# Shaping a nanobody against an Alphaportoglobovirus protein

The target, a putative DNA-binding protein from Alphaportoglobovirus: MVGVLQFFNPESFVLTYIVKYEGLPVTEIFKKLNEEVKMDFSEFNEIIQLLIQQGFVSIRDDAKLFITDDGEKRDFALYLQVAVALYLRLMKNERL

The starting nanobody: EVQLVESGGGLVQAGGSLRLSCVASGITISNDPLAWYRQPPGNERDWVATIFDEYAYYADSVKGRFTVSRDNAKNTLYLQMNSLEPEDTATYYCWDQDNKIWGQGTLVTVSS

Co-folded model of the target and the binder:
């Protein structure tokens, strides 16, 4: 399992949703995520706590989640890895 | 009719403890994110704590001193306040995030 699936580990996936919905409460971001991927809140909260511990995410007023500078750089790097992987696969399909 | 009613406020000396209750009627609150806010005299409402299911989140100013909890059988939200300081003097409100409903508030006065 290389490339795209390694890029979309649970922590990276949750971080992407926090970036997208920055400033919403923990529970609202979970609702947005749970519309597309089935994840229980226990797992989501464990990942949130890990991201806070790593310094990628902060929690503030009304239990709202915000991305830090380190978290923004982390999310962007992961996004580029996915975009490159998808581009390479498209080029492969066009040559078949 | 949907209502949130706070109780348990009063006068307490610095260093003391107090437990606030917020009883909901007209709704079942077990699935809602619930919060405590406080409004010091002459100031804006400040977030204190939020609980969803068993998961609790706190403002830095109260972390380690306050504990939010919920009793679903009694449809009640609690705030246990320990090591109270005069800066904790405020009207305390409960808030249901999903239903967008405030309680009427209960006054806590912490004297030196």
């Amino acid at each position: 399992m290389v490339g795209v699936l390694q890029f979309f580990n649970p922590e990276s996936f949750v971080l992407t949703y926090i970036v997208k919905y920055e400033g919403l409460p923990v529970t609202e971001i979970f609702k947005k995520l749970n519309e597309e991927v089935k994840m229980d809140f226990s797992e989501f909260n464990e990942i949130i706590q890990l991201l806070i511990q790593q310094g990628f995410v902060s929690i503030r007023d009304d239990a709202k989640l915000f991305i830090t500078d380190d978290g923004e750089k982390r999310d962007f790097a992961l996004y580029l890895q996915v975009a490159v992987a998808l581009y390479l696969r498209l080029m492969k399909n066009e040559r078949l | 009719e949907v209502q949130l009613v706070e109780s348990g406020g009063g006068l307490v000396q610095a260093g003391g403890s107090l437990r606030l209750s917020c009883v909901a009627s007209g709704i079942t609150i077990s699935n809602d994110p619930l919060a405590w806010y406080r409004q010091p005299p002459g100031n804006e409402r400040d977030w204190v704590a939020t609980i969803f299911d068993e998961y609790a989140y706190y403002a830095d100013s109260v972390k380690g001193r306050f504990t939010v909890s919920r009793d679903n059988a009694k449809n009640t939200l609690y705030l246990q306040m320990n090591s109270l300081e005069p800066e904790d003097t405020a009207t305390y409100y409960c808030w249901d995030q999903d239903n967008k409903i405030w309680g009427q508030g209960t006054l806590v006065t912490v004297s030196s």

The target site combines helical residues, including Thr27, Phe41 and Asn45, with a strand-and-loop stretch from Ile59 to Ala63. The binder meets it with its CDR loops and framework residues Tyr37 and Trp47. Numbering is sequential along each chain, not an antibody scheme.

Every structure and outcome here is a prediction, with no measurement behind it. Each step mutates the running best, initially the starting nanobody.

## Step 1

Problem: Do p.Phe52Leu and p.Tyr55Leu, both in CDR2, hurt binding?

Solution: Yes, predicted binding suffers. Both original rings lie against target Phe41, with Phe52 also touching target Thr27, and Tyr55 target Ser42 and Asn45. Leucine is hydrophobic but lacks their flat faces. The variant has no reliable placement, so this explanation is an inference.

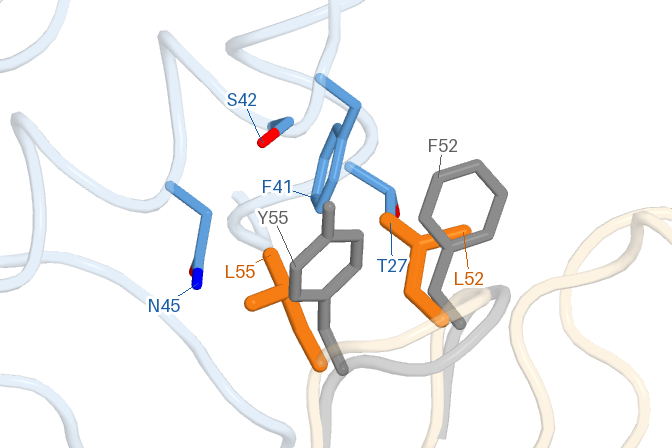
p.Phe52Leu and p.Tyr55Leu overlaid on the earlier pose, with old side chains gray, new ones orange, and target Thr27, Phe41, Ser42 and Asn45 blue. Here and below, any dashes link polar atoms that lie close in one sampled model; a bond that most other predictions lack is treated as absent in the text.

## Step 2

Problem: Would p.Phe52Tyr with p.Tyr55Asp be worth keeping?

Solution: No, predicted binding declines. Position 52 stays aromatic, but 55 trades its ring for a short carboxylate, probably a poor neighbour for target Phe41. The new contacts are uncertain.

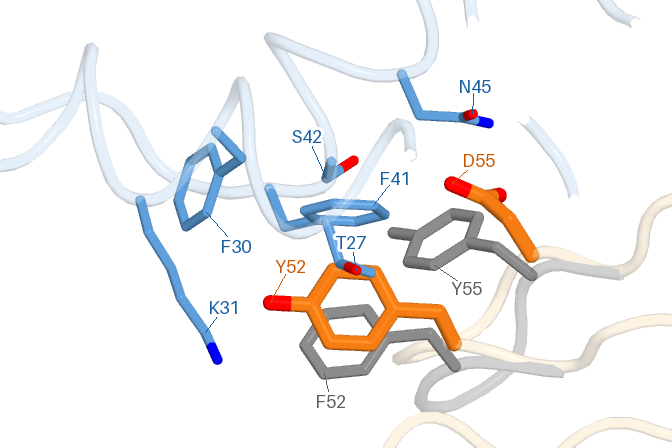
p.Phe52Tyr and p.Tyr55Asp overlaid near target Thr27, Phe41 and Asn45.

## Step 3

Problem: Does p.Tyr55Glu with p.Tyr57Trp retain, exceed or fall short of the running best's binding?

Solution: It is predicted to fall short. In CDR2, Tyr57 hydrogen-bonds to target Asn45 and rests against target Ile59 and Ala63. No dependable pose emerges; tryptophan may be too bulky, or glutamate costly to bury.

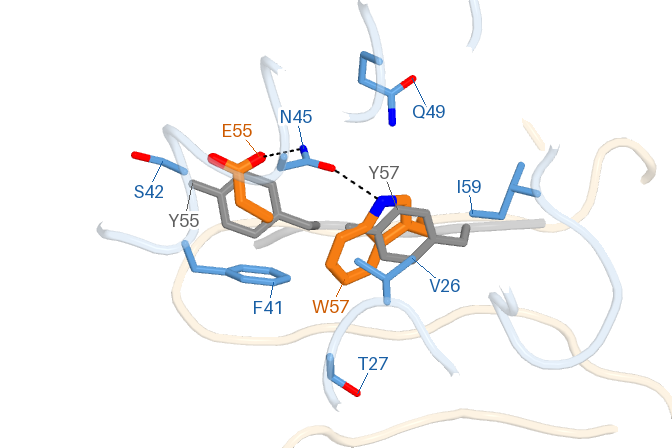
p.Tyr55Glu and p.Tyr57Trp with target Phe41, Asn45 and Ile59.

## Step 4

Problem: Do p.Phe52Lys and p.Tyr57His weaken binding?

Solution: Yes, modelled binding weakens, and the placement is uncertain. Lysine brings charge where a ring meets target Phe41, while the shorter histidine may not reach target Asn45.

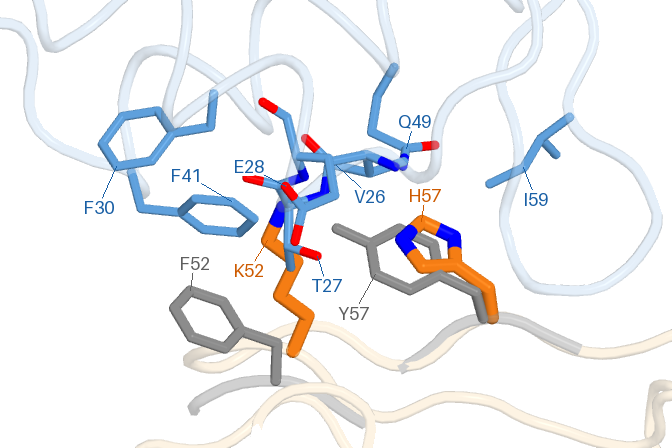
p.Phe52Lys and p.Tyr57His overlaid near target Thr27, Phe41 and Ile59.

## Step 5

Problem: If p.Phe52Ser and p.Gln97Trp were adopted, should they stay?

Solution: No, computed binding drops. In CDR3, Gln97 touches target Pro25 and hydrogen-bonds to target Thr27. Tryptophan may forfeit that bond, and serine offers little packing surface, though no clear pose confirms either idea.

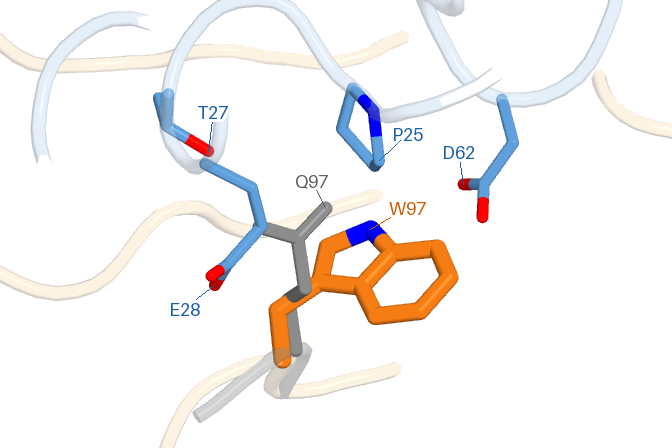
p.Gln97Trp overlaid near target Pro25, Thr27 and Asp62.

## Step 6

Problem: Does p.Thr50Glu with p.Tyr57Phe match, beat or trail the running best?

Solution: It trails in predicted binding, with its geometry unresolved. Thr50 in CDR2 touches target Ala63, so glutamate there might be repelled by the target's adjacent Asp62. Phenylalanine lacks the hydroxyl for bonding to target Asn45.

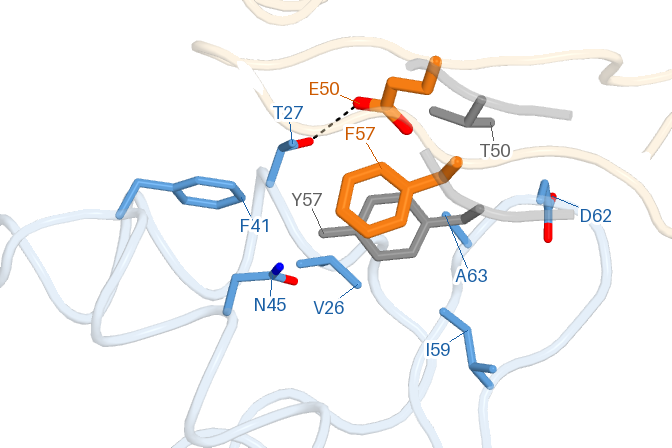
p.Thr50Glu and p.Tyr57Phe with target Asn45, Asp62 and Ala63.

## Step 7

Problem: Do p.Pro33Leu and p.Tyr57Phe harm binding?

Solution: Yes, binding is expected to weaken. Pro33 in CDR1 rests on target Thr27, where leucine might crowd, and position 57 again loses its hydroxyl. Neither new side chain can be placed reliably.

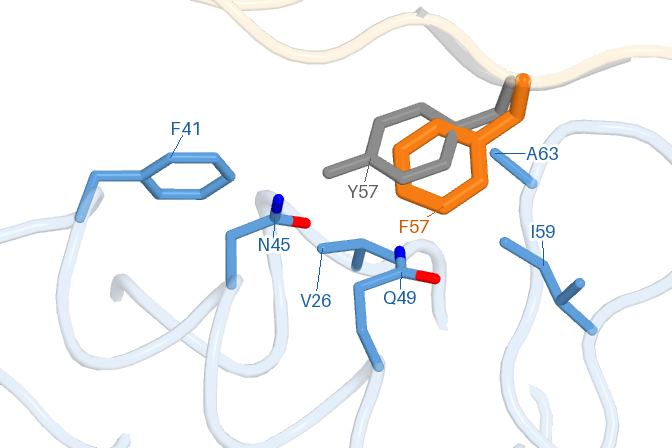
p.Tyr57Phe overlaid near target Asn45, Ile59 and Ala63.

## Step 8

Problem: Would p.Phe52His with p.Asp98Ala be worth adopting?

Solution: No, predicted binding falls, and the new contacts are unclear. In CDR3, alanine removes Asp98's repulsion from target Glu28, but also its salt bridge to target Lys31. Histidine may be too polar beside target Phe41.

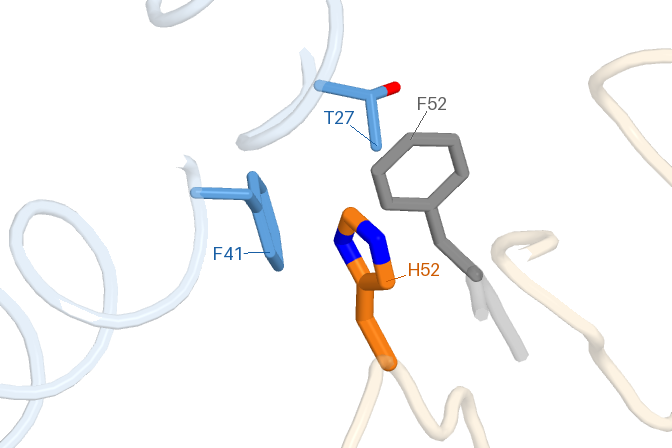
p.Phe52His with target Thr27 and Phe41.

## Step 9

Problem: Does p.Pro33Val with p.Gln97Arg retain, exceed or fall short of the running best's binding?

Solution: Its predicted binding far exceeds it, making this the running best. Arg97 preserves glutamine's contacts with target Pro25 and Thr27, and adds a salt bridge to target Asp62 and a hydrogen bond to that residue's backbone. Val33 only grazes target Thr27, where proline packs in the starting design.

Elsewhere, binder Tyr37 and Thr50 gain hydrogen bonds to target Asp61 and Asp62 respectively, binder Trp47 reaches target Ile59, and binder Asp98 no longer sits close to target Glu28. A long, positive side chain reaching an acidic loop plausibly explains the gain, but neither mutation is tested alone.

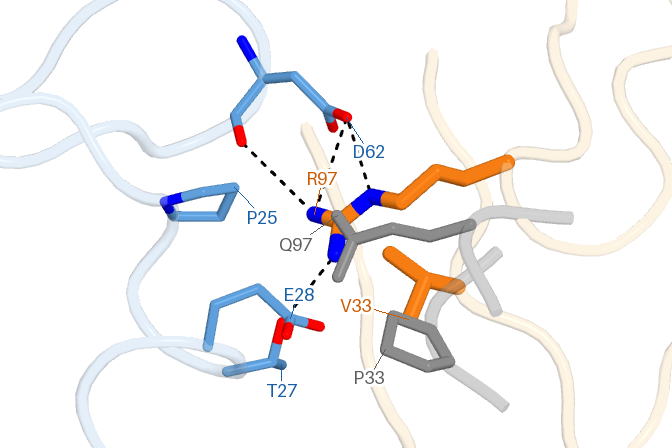
p.Pro33Val and p.Gln97Arg with target Pro25, Thr27 and Asp62.

## Step 10

Problem: Do p.Tyr57His and p.Arg97Leu hurt binding?

Solution: Yes, predicted binding falls sharply, leaving no trustworthy pose. Leucine cannot form arginine's salt bridge or side-chain hydrogen bonds. Histidine may underfill Tyr57's place among target Val26, Asn45, Ile59 and Ala63.

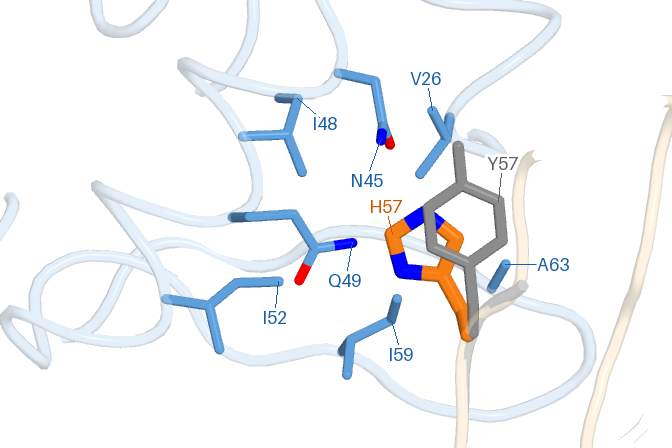
p.Tyr57His overlaid near target Val26, Asn45 and Ile59.

## Step 11

Problem: Would p.Ala56Leu with p.Tyr57Val be worth keeping?

Solution: No, modelled binding declines steeply. Ala56 in CDR2 only brushes target Gln49. The variant's placement is uncertain, but leucine may not fit there, and valine gives up both ring and hydroxyl at 57.

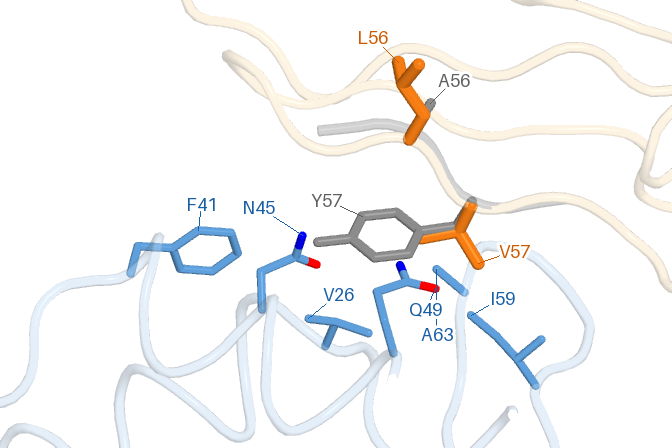
p.Ala56Leu and p.Tyr57Val overlaid near target Asn45, Gln49 and Ile59.

## Step 12

Problem: Does p.Tyr55Phe with p.Tyr57Phe equal, surpass or fall short of the running best?

Solution: It falls far short in predicted binding, without a settled pose. Only the hydroxyls are removed, suggesting that at least one matters. Tyr57's bond to target Asn45 is the natural suspect.

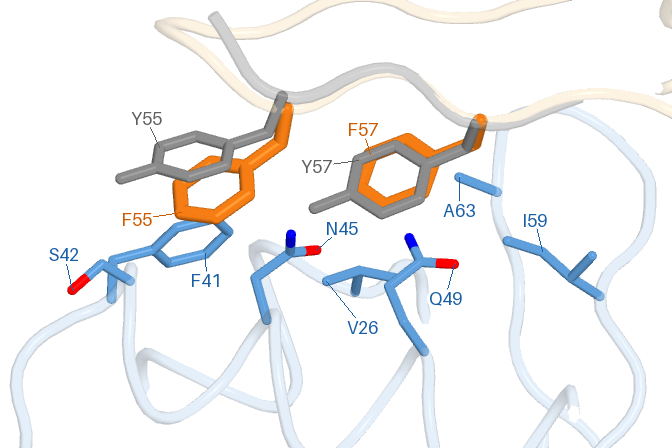
p.Tyr55Phe and p.Tyr57Phe overlaid near target Phe41, Ser42 and Asn45.

## Step 13

Problem: Do p.Phe52Tyr and p.Ala56Gly hurt binding?

Solution: No, they improve predicted binding, and both join the running best. Tyr52 lies against target Thr27 and Phe41 just like phenylalanine, and Gly56, like alanine, only skims target Gln49. These contacts do not explain the gain. Tyr52's acceptance here does suggest that Asp55 is the trouble in step 2, although the background differs.

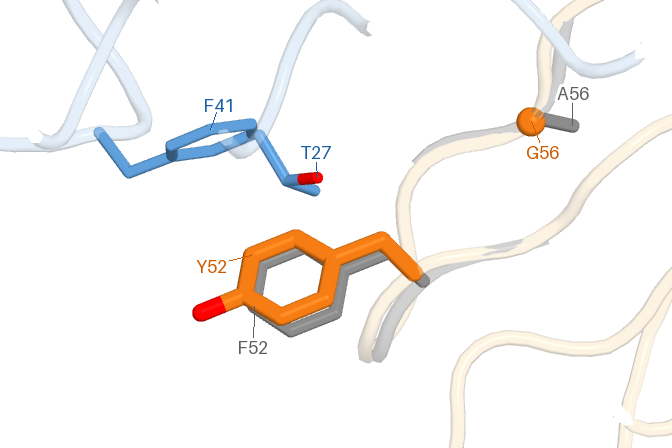
p.Phe52Tyr and p.Ala56Gly with target Thr27 and Phe41.

## Step 14

Problem: If p.Tyr55Trp and p.Tyr57Arg were adopted, should they stay?

Solution: No, computed binding is much worse, and the new contacts cannot be established. Tryptophan may overfill Tyr55's space beside target Phe41, while arginine brings charge where Tyr57 meets the target's hydrophobic Val26 and Ile59.

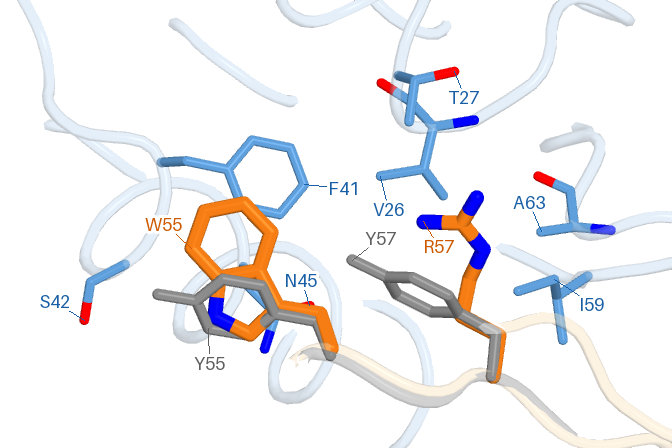
p.Tyr55Trp and p.Tyr57Arg overlaid near target Val26, Phe41 and Ile59.

## Step 15

Problem: Does p.Thr28Asp with p.Asn31Asp retain, exceed or fall short of the running best's binding?

Solution: It roughly retains it in the prediction and is not carried forward. Neither CDR1 position contacts the target steadily, before or after, which probably explains why the added charges matter little.

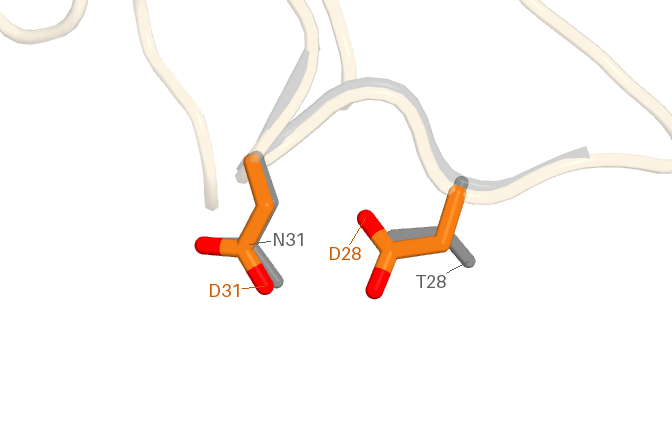
p.Thr28Asp and p.Asn31Asp, with no target residue near enough to draw.

## Step 16

Problem: Do p.Tyr52His and p.Tyr55His weaken binding?

Solution: Yes, the predicted loss is large, and no firm placement emerges. Both tyrosines press against target Phe41, and smaller, more polar rings probably cover it less well.

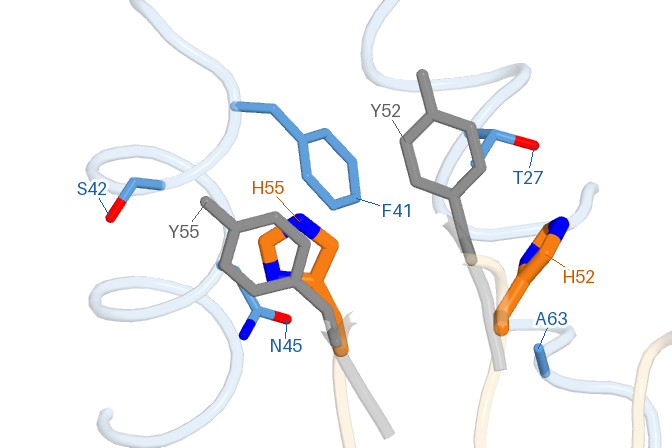
p.Tyr52His and p.Tyr55His with target Thr27, Phe41 and Ser42.

## Step 17

Problem: Would p.Tyr57Asn with p.Arg97Tyr be worth keeping?

Solution: No, predicted binding drops greatly, with the pose in doubt. Asparagine probably cannot span the gap between target Asn45 and Ile59 as Tyr57 does, and tyrosine at 97 has no positive charge for target Asp62.

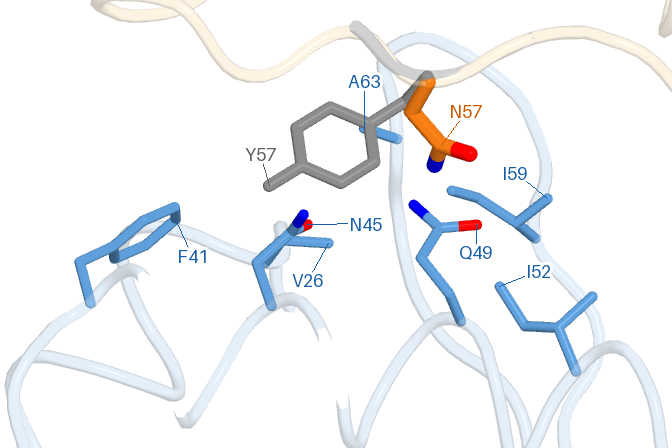
p.Tyr57Asn overlaid near target Val26, Asn45 and Ile59.

## What this target wants

The overall best carries p.Pro33Val, p.Phe52Tyr, p.Ala56Gly and p.Gln97Arg. It is predicted to bind far better than the start, with moderate confidence in its interface.

Its sequence: EVQLVESGGGLVQAGGSLRLSCVASGITISNDVLAWYRQPPGNERDWVATIYDEYGYYADSVKGRFTVSRDNAKNTLYLQMNSLEPEDTATYYCWDRDNKIWGQGTLVTVSS

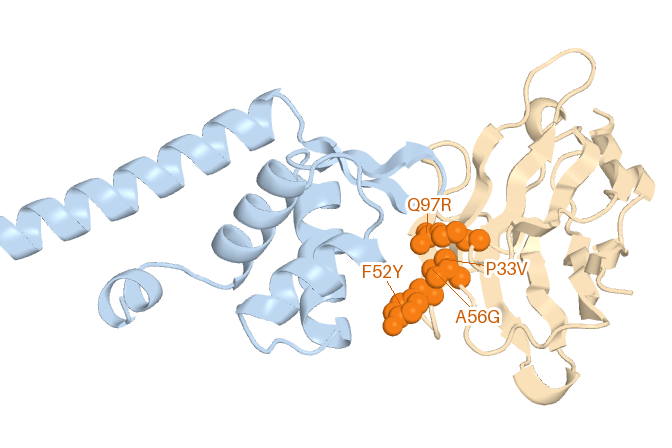
The final complex, with the target pale blue, the binder pale orange and the mutated side chains as orange spheres.

The predictions favor arginine at binder position 97, linking target Thr27 and Asp62, while binder Tyr37, Trp47 and Thr50 hold the target's Ile59 to Ala63 stretch. In CDR2 they favor tyrosine or phenylalanine at 52 and tyrosine at 55, both against target Phe41. They also favor a small residue at 56, and tyrosine at 57 to combine hydrophobic packing with a hydrogen bond to target Asn45.

Because the mutations all come in pairs, these preferences are inferences. With that caution, the predictions argue against shrinking or charging the CDR2 aromatics, enlarging 55 or 57 to tryptophan, removing Tyr57's hydroxyl, placing an acid at 50, or giving up the positive charge at 97.